# Substitutions in an antibody Fv designed against MsrB

The target is peptide methionine sulfoxide reductase MsrB.

Target sequence: MSSDDLKRRLDPIQYAVTQEAATEPPFSGRYWNHVEPGKYRCVCCGVTLFDSSAKFDAGCGWPSYWEPVDAFCVERRTDTSHGMVRVEVRCHQCLAHLGHVFDDGPLPTGERYCINSAALDFNPDPS

Starting Fv, numbered sequentially along each chain: VH: QVQLVQSGAEVKKPGASVKVSCKGSGYTSTLALIHWVRQAPGQRLEWIGEILIIIAQPYYNQKFKGRVTLTVDISASTAYMELSSLRSEDTAVYYCARIKYLDPGGPLEEVWGQGTLVTVSS VL: DVVMTQSPLSLPVTPGEPASISCRSSQSLPSSGGGALLNWYLQKPGQSPQLLIYGVSNRYSGVPDRFSGSGSGTDFTLKISRVEAEDVGVYYCMQYTRGSATFGQGTKVEIK

A model of the two together, with the target as the first chain:
């Protein structure tokens, strides 16, 4: 998928997040308080990244998950930008920026994937 | 990180409007907010509202809804706050602040303008 | 509306001594996983506010480690382990939710 195709398809916030590694403001996205059962897919390439069953309220204004659907659907890389050491999370298939992962999350994993809503597209489970 | 430069002091009569500018740099392609805060003499800081630059989406403190309008001119890297139907109680220093989040739930960059005194007197 | 209440409103301190400022919110603020949007600011005389602590306990870039924040739920505290002359001014707590932010009344810290 070319950069020009993504600019045409993605709104400005989605593009800035996924392609420029920007962070949406807290409480601004579609999914920070979203509780409907379903799947969260990469907005760029459509692969499933997170399931609602792993979603929890971290109280910070962004959607949060204690694990992805599969360890291989995301890529983790060390991020030393801005004088900090963090772990960036990207879509493994298309390398779209998603957010960061922290080790202060709940059981069972102890991890908190803190993800931009703008990187995600929600598909509800069949009723 | 570039300083925010606000327009100069203003004297207004009750019932008038005032428009304060807040000039920065690099407003294009940024997921940053411009917050507006005021401080009447001897009083606490009071939040007026915010605007998300990239889509020009404002949010207002309900106290000011109907009297305040927040806008941004992305090509000029300038945000504006307009307050109408001024009263003597609106006399305050008005600040803008640019806030950019660096990751969800984590660090941010925050820069304040120097403040703009608005005096409302008859 | 979330109301933020600070105590004390005036805090005379001796240089080198600790200081503690309390901030209470009218509603519980989420803080799980470091997620509370509760900040502390210092406004020195004649200056714009400057951020000291974000997200309850994280020091902003360049802020000395004598400043620390803590708390959860409705009760939050800013501590200065050893007050210095440059620390005088008015301290504000602030909470933020989407489209809404509220400051406390301020605590004036001054050298006695």

All structures and changes in binding described here are computed, not measured.

## 1. Light-chain S32N

Light-chain S32, in CDR-L1, only grazes target D57 and A58. With asparagine here, predicted binding is essentially unchanged. N32 rests against target A58, but this contact appears to add little, and the starting Fv remains the current lead.

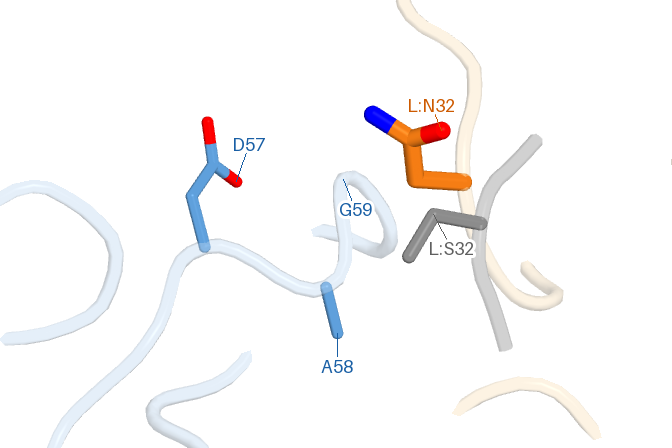
Light-chain S32N near target D57, A58 and G59, with the old side chain in gray, the new one in orange and target residues in blue. Each close-up shows one of several predicted models, with close polar atoms joined by dashes; the description keeps to bonds found in a majority of the models.

## 2. Light-chain S32D

Aspartate replaces the same serine beside target D57 and A58, adding a negative charge. The mutant is predicted to bind about as tightly as the current lead and is set aside. D32 makes no lasting target contact, while heavy-chain L52 gains one with target I13. Position 32 seems indifferent among these small polar residues.

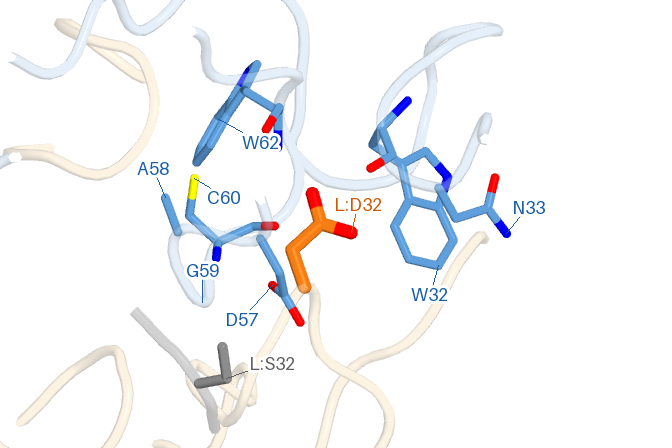
Light-chain S32D near target D57, A58 and G59, with the previous binder superimposed on the new pose.

## 3. Heavy-chain I55F

Heavy-chain I55, in CDR-H2, lies against target I13. Phenylalanine makes no appreciable difference to predicted binding and is not retained. The ring keeps the I13 contact, and heavy-chain D103 gains a hydrogen bond to target H100. Losses may offset this: heavy-chain L31 leaves target A16 and T23, and heavy-chain Y101 leaves target P25.

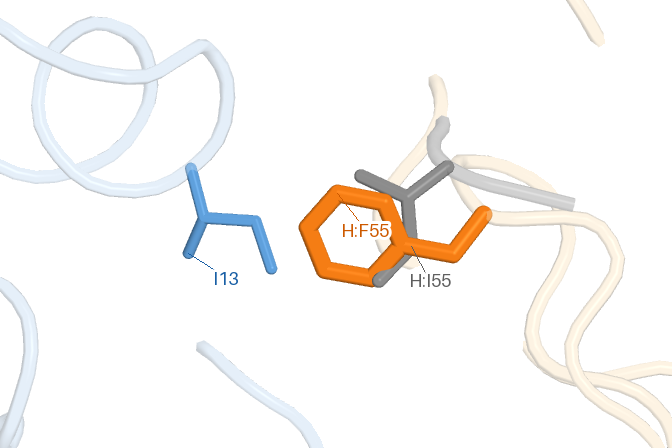
Heavy-chain I55F beside target I13.

## 4. Heavy-chain Y101W

Heavy-chain Y101, in CDR-H3, contacts target T23, P25, P26 and W62. The tryptophan mutant is predicted to bind more tightly and becomes the current lead. W101 has the same partners, and heavy-chain D103 gains a hydrogen bond to target H100. The broader indole probably covers the target's proline and tryptophan rings more fully.

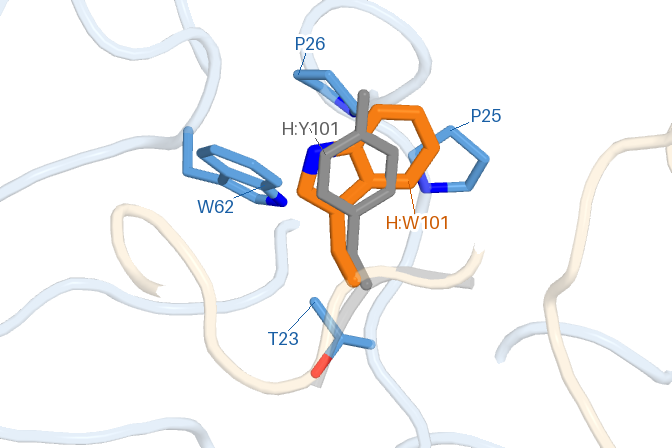
Heavy-chain Y101W with target T23, P25, P26 and W62.

## 5. Heavy-chain L31I

Heavy-chain L31, in CDR-H1, sits between the target's helical I13 and A16 and its loop residues A22, T23 and E24. Isoleucine leaves predicted binding about level, so leucine stays. I31 preserves these contacts and also reaches target P25, suggesting that either isomer fills the site adequately.

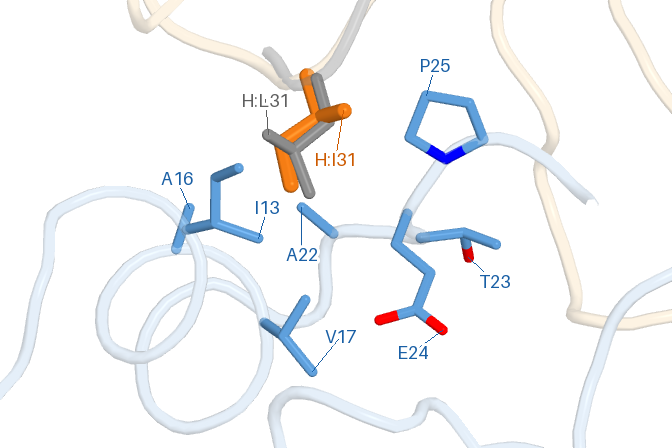
Heavy-chain L31I among target I13, A16, V17 and A22 to P25.

## 6. Heavy-chain G105L

Heavy-chain G105, in CDR-H3, brushes target C60, W62, F102, R112 and C114. With leucine here, the Fv is predicted to bind far more weakly, and glycine is kept. L105 contacts target M84, R86 and F102, but heavy-chain W101 and L102 lose their interactions with target T23, and heavy-chain D103 loses its packing against target R86. The added bulk likely displaces the loop.

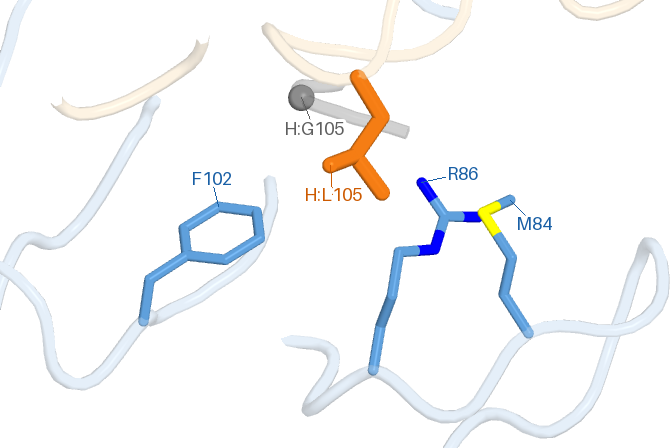
Heavy-chain G105L with target M84, R86 and F102, the previous binder overlaid on the new pose.

## 7. Heavy-chain L31N

Asparagine replaces the leucine lodged among target I13, A16 and A22 to E24. This mutant is predicted to bind much more weakly and is dropped. N31 retains only A22, presumably because a polar amide cannot reproduce the hydrophobic packing of leucine or isoleucine. Gains elsewhere, including backbone hydrogen bonds from heavy-chain W101 and D103 to target T23, apparently do not compensate.

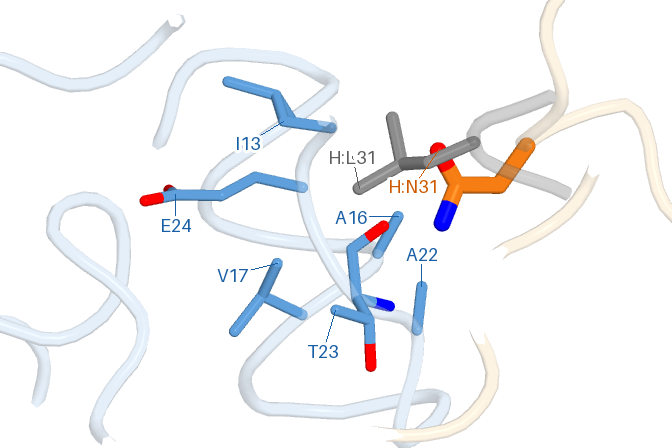
Heavy-chain L31N among target I13, A16, V17 and A22 to E24.

## 8. Heavy-chain P107N

Heavy-chain P107, in CDR-H3, leans on target M84. Tighter binding is predicted with asparagine, and P107N joins Y101W in the current lead. N107 still touches M84, as heavy-chain L102 now does. The backbone hydrogen bond to target T23 passes from heavy-chain L102 to D103, which loses its hydrogen bond to target H100. Removing proline's constraint may let the loop settle more favorably.

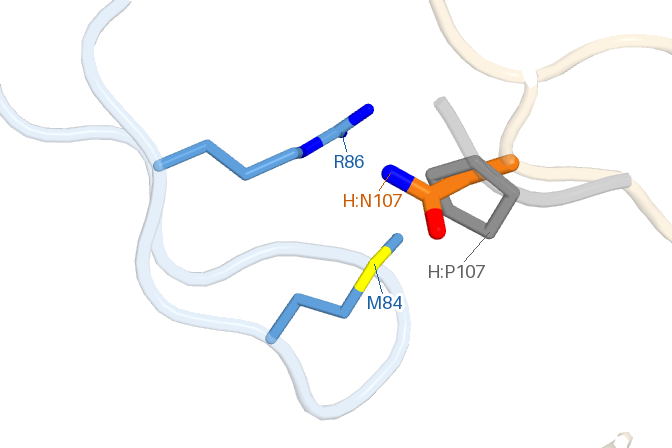
Heavy-chain P107N near target M84 and R86.

## 9. Heavy-chain L31I

Isoleucine again replaces L31, which still contacts target I13, A16 and A22 to E24 in the Y101W/P107N background. Predicted binding is comparable to that of the current lead, which is kept. I31 once more adds target P25, so the altered CDR-H3 does not seem to change this site's preference.

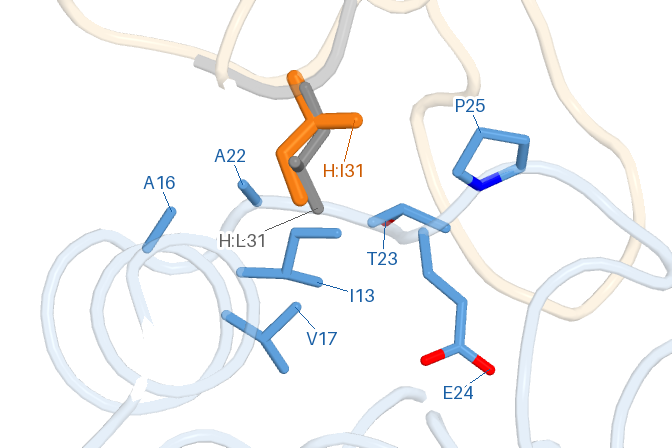
Heavy-chain L31I with target I13, A16, V17 and A22 to P25.

## 10. Heavy-chain L52A

Heavy-chain L52, in CDR-H2, touches target P25. Trimming it to alanine yields a mutant predicted to bind more weakly, so leucine remains. A52 has no persistent target contact; its methyl group is probably too short to reach the proline ring.

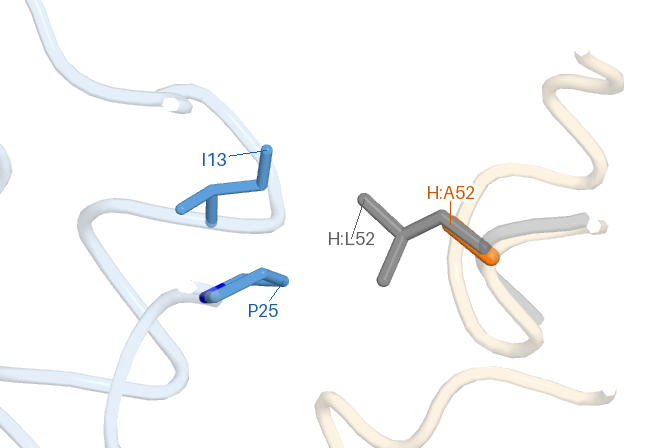
Heavy-chain L52A with target I13 and P25.

## 11. Heavy-chain N107M

Methionine replaces the asparagine lying against target M84. The binding prediction hardly moves, and N107 is retained. M107 contacts target M84 and R86, while heavy-chain L102 loses M84. That such different side chains perform alike suggests the earlier gain comes mainly from removing proline.

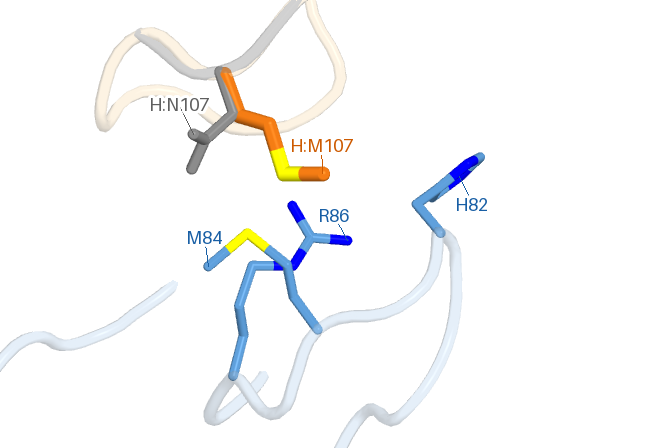
Heavy-chain N107M near target H82, M84 and R86.

## 12. Light-chain P30G

In the current lead, light-chain P30 of CDR-L1 makes only glancing contact with target G59. The glycine mutant is predicted to bind more tightly and is carried forward. G30 itself has no stable target contact, but light-chain S31 now hydrogen-bonds to target D57, and light-chain L37 reaches target C60. A more flexible backbone plausibly lets these neighbors engage.

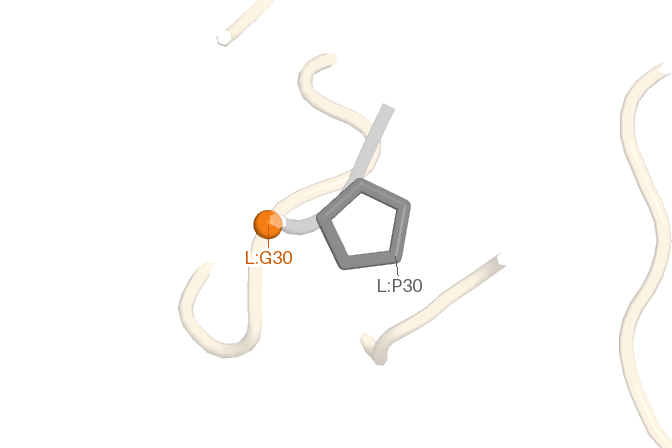
Light-chain P30G, with no target residue near enough to be shown.

## 13. Heavy-chain D103T

Heavy-chain D103, in CDR-H3, forms a salt bridge with target R86, makes a backbone hydrogen bond to target T23 and touches target H100. Weaker binding is predicted with threonine, which is not adopted. T103 hydrogen-bonds to R86 and contacts target H100 and F102, while the T23 bond returns to heavy-chain L102. A neutral hydroxyl is likely a poor replacement for the charge pairing.

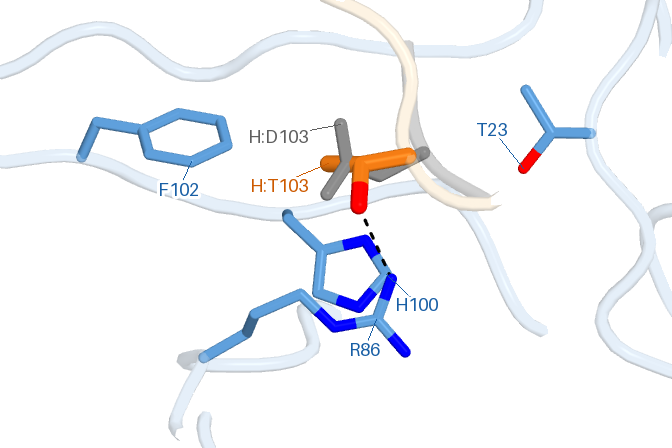
Heavy-chain D103T with target T23, R86, H100 and F102.

## 14. Heavy-chain G105E

Glutamate replaces the glycine that skims target W62, F102, R112 and C114. The mutant is predicted to bind far more weakly, and the current lead stands. E105 contacts target F102 and forms a salt bridge with target R112, but lies near the like charge of target D104; light-chain L37 also loses target C60. Repulsion may contribute, although the large penalty for neutral leucine points to limited room or a backbone shape that needs glycine.

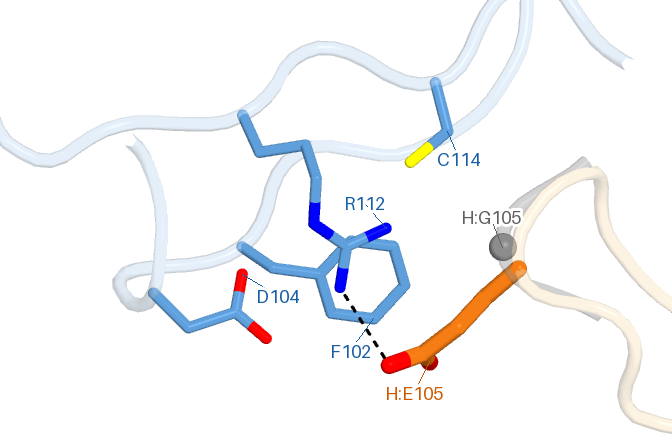
Heavy-chain G105E with target F102, D104, R112 and C114.

## Final design and target preferences

The best design of the series combines heavy-chain Y101W/P107N with light-chain P30G. It is predicted to bind far more tightly than the starting Fv, and its interface is modelled with confidence.

Final Fv: VH: QVQLVQSGAEVKKPGASVKVSCKGSGYTSTLALIHWVRQAPGQRLEWIGEILIIIAQPYYNQKFKGRVTLTVDISASTAYMELSSLRSEDTAVYYCARIKWLDPGGNLEEVWGQGTLVTVSS VL: DVVMTQSPLSLPVTPGEPASISCRSSQSLGSSGGGALLNWYLQKPGQSPQLLIYGVSNRYSGVPDRFSGSGSGTDFTLKISRVEAEDVGVYYCMQYTRGSATFGQGTKVEIK

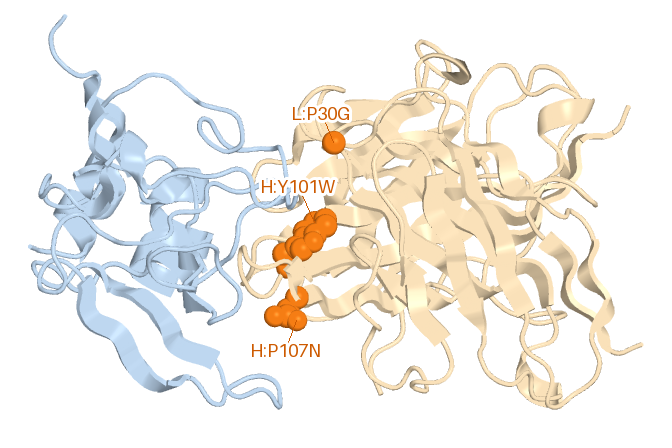
The final complex, with MsrB in pale blue, the Fv in pale orange and side chains differing from the start as orange spheres.

The predictions favor an interface centered on heavy-chain CDR-H3: a large aromatic at 101 against target P25, P26 and W62, and aspartate at 103 opposite target R86. Heavy-chain L102 and P104 add packing but are not varied here. Alongside, heavy-chain 31 suits leucine or isoleucine, 52 needs enough hydrophobic reach for target P25, and 55 accepts isoleucine or phenylalanine. Light-chain L37, Y96, T97 and R98, also unvaried, cover target P26 to S28.

The predictions also favor asparagine or methionine at heavy-chain 107 and glycine at light-chain 30, in place of proline. On the heavy chain, they argue against a polar amide at 31, truncation at 52, loss of the charge at 103 and a bulky replacement for G105, even one that offers a salt bridge.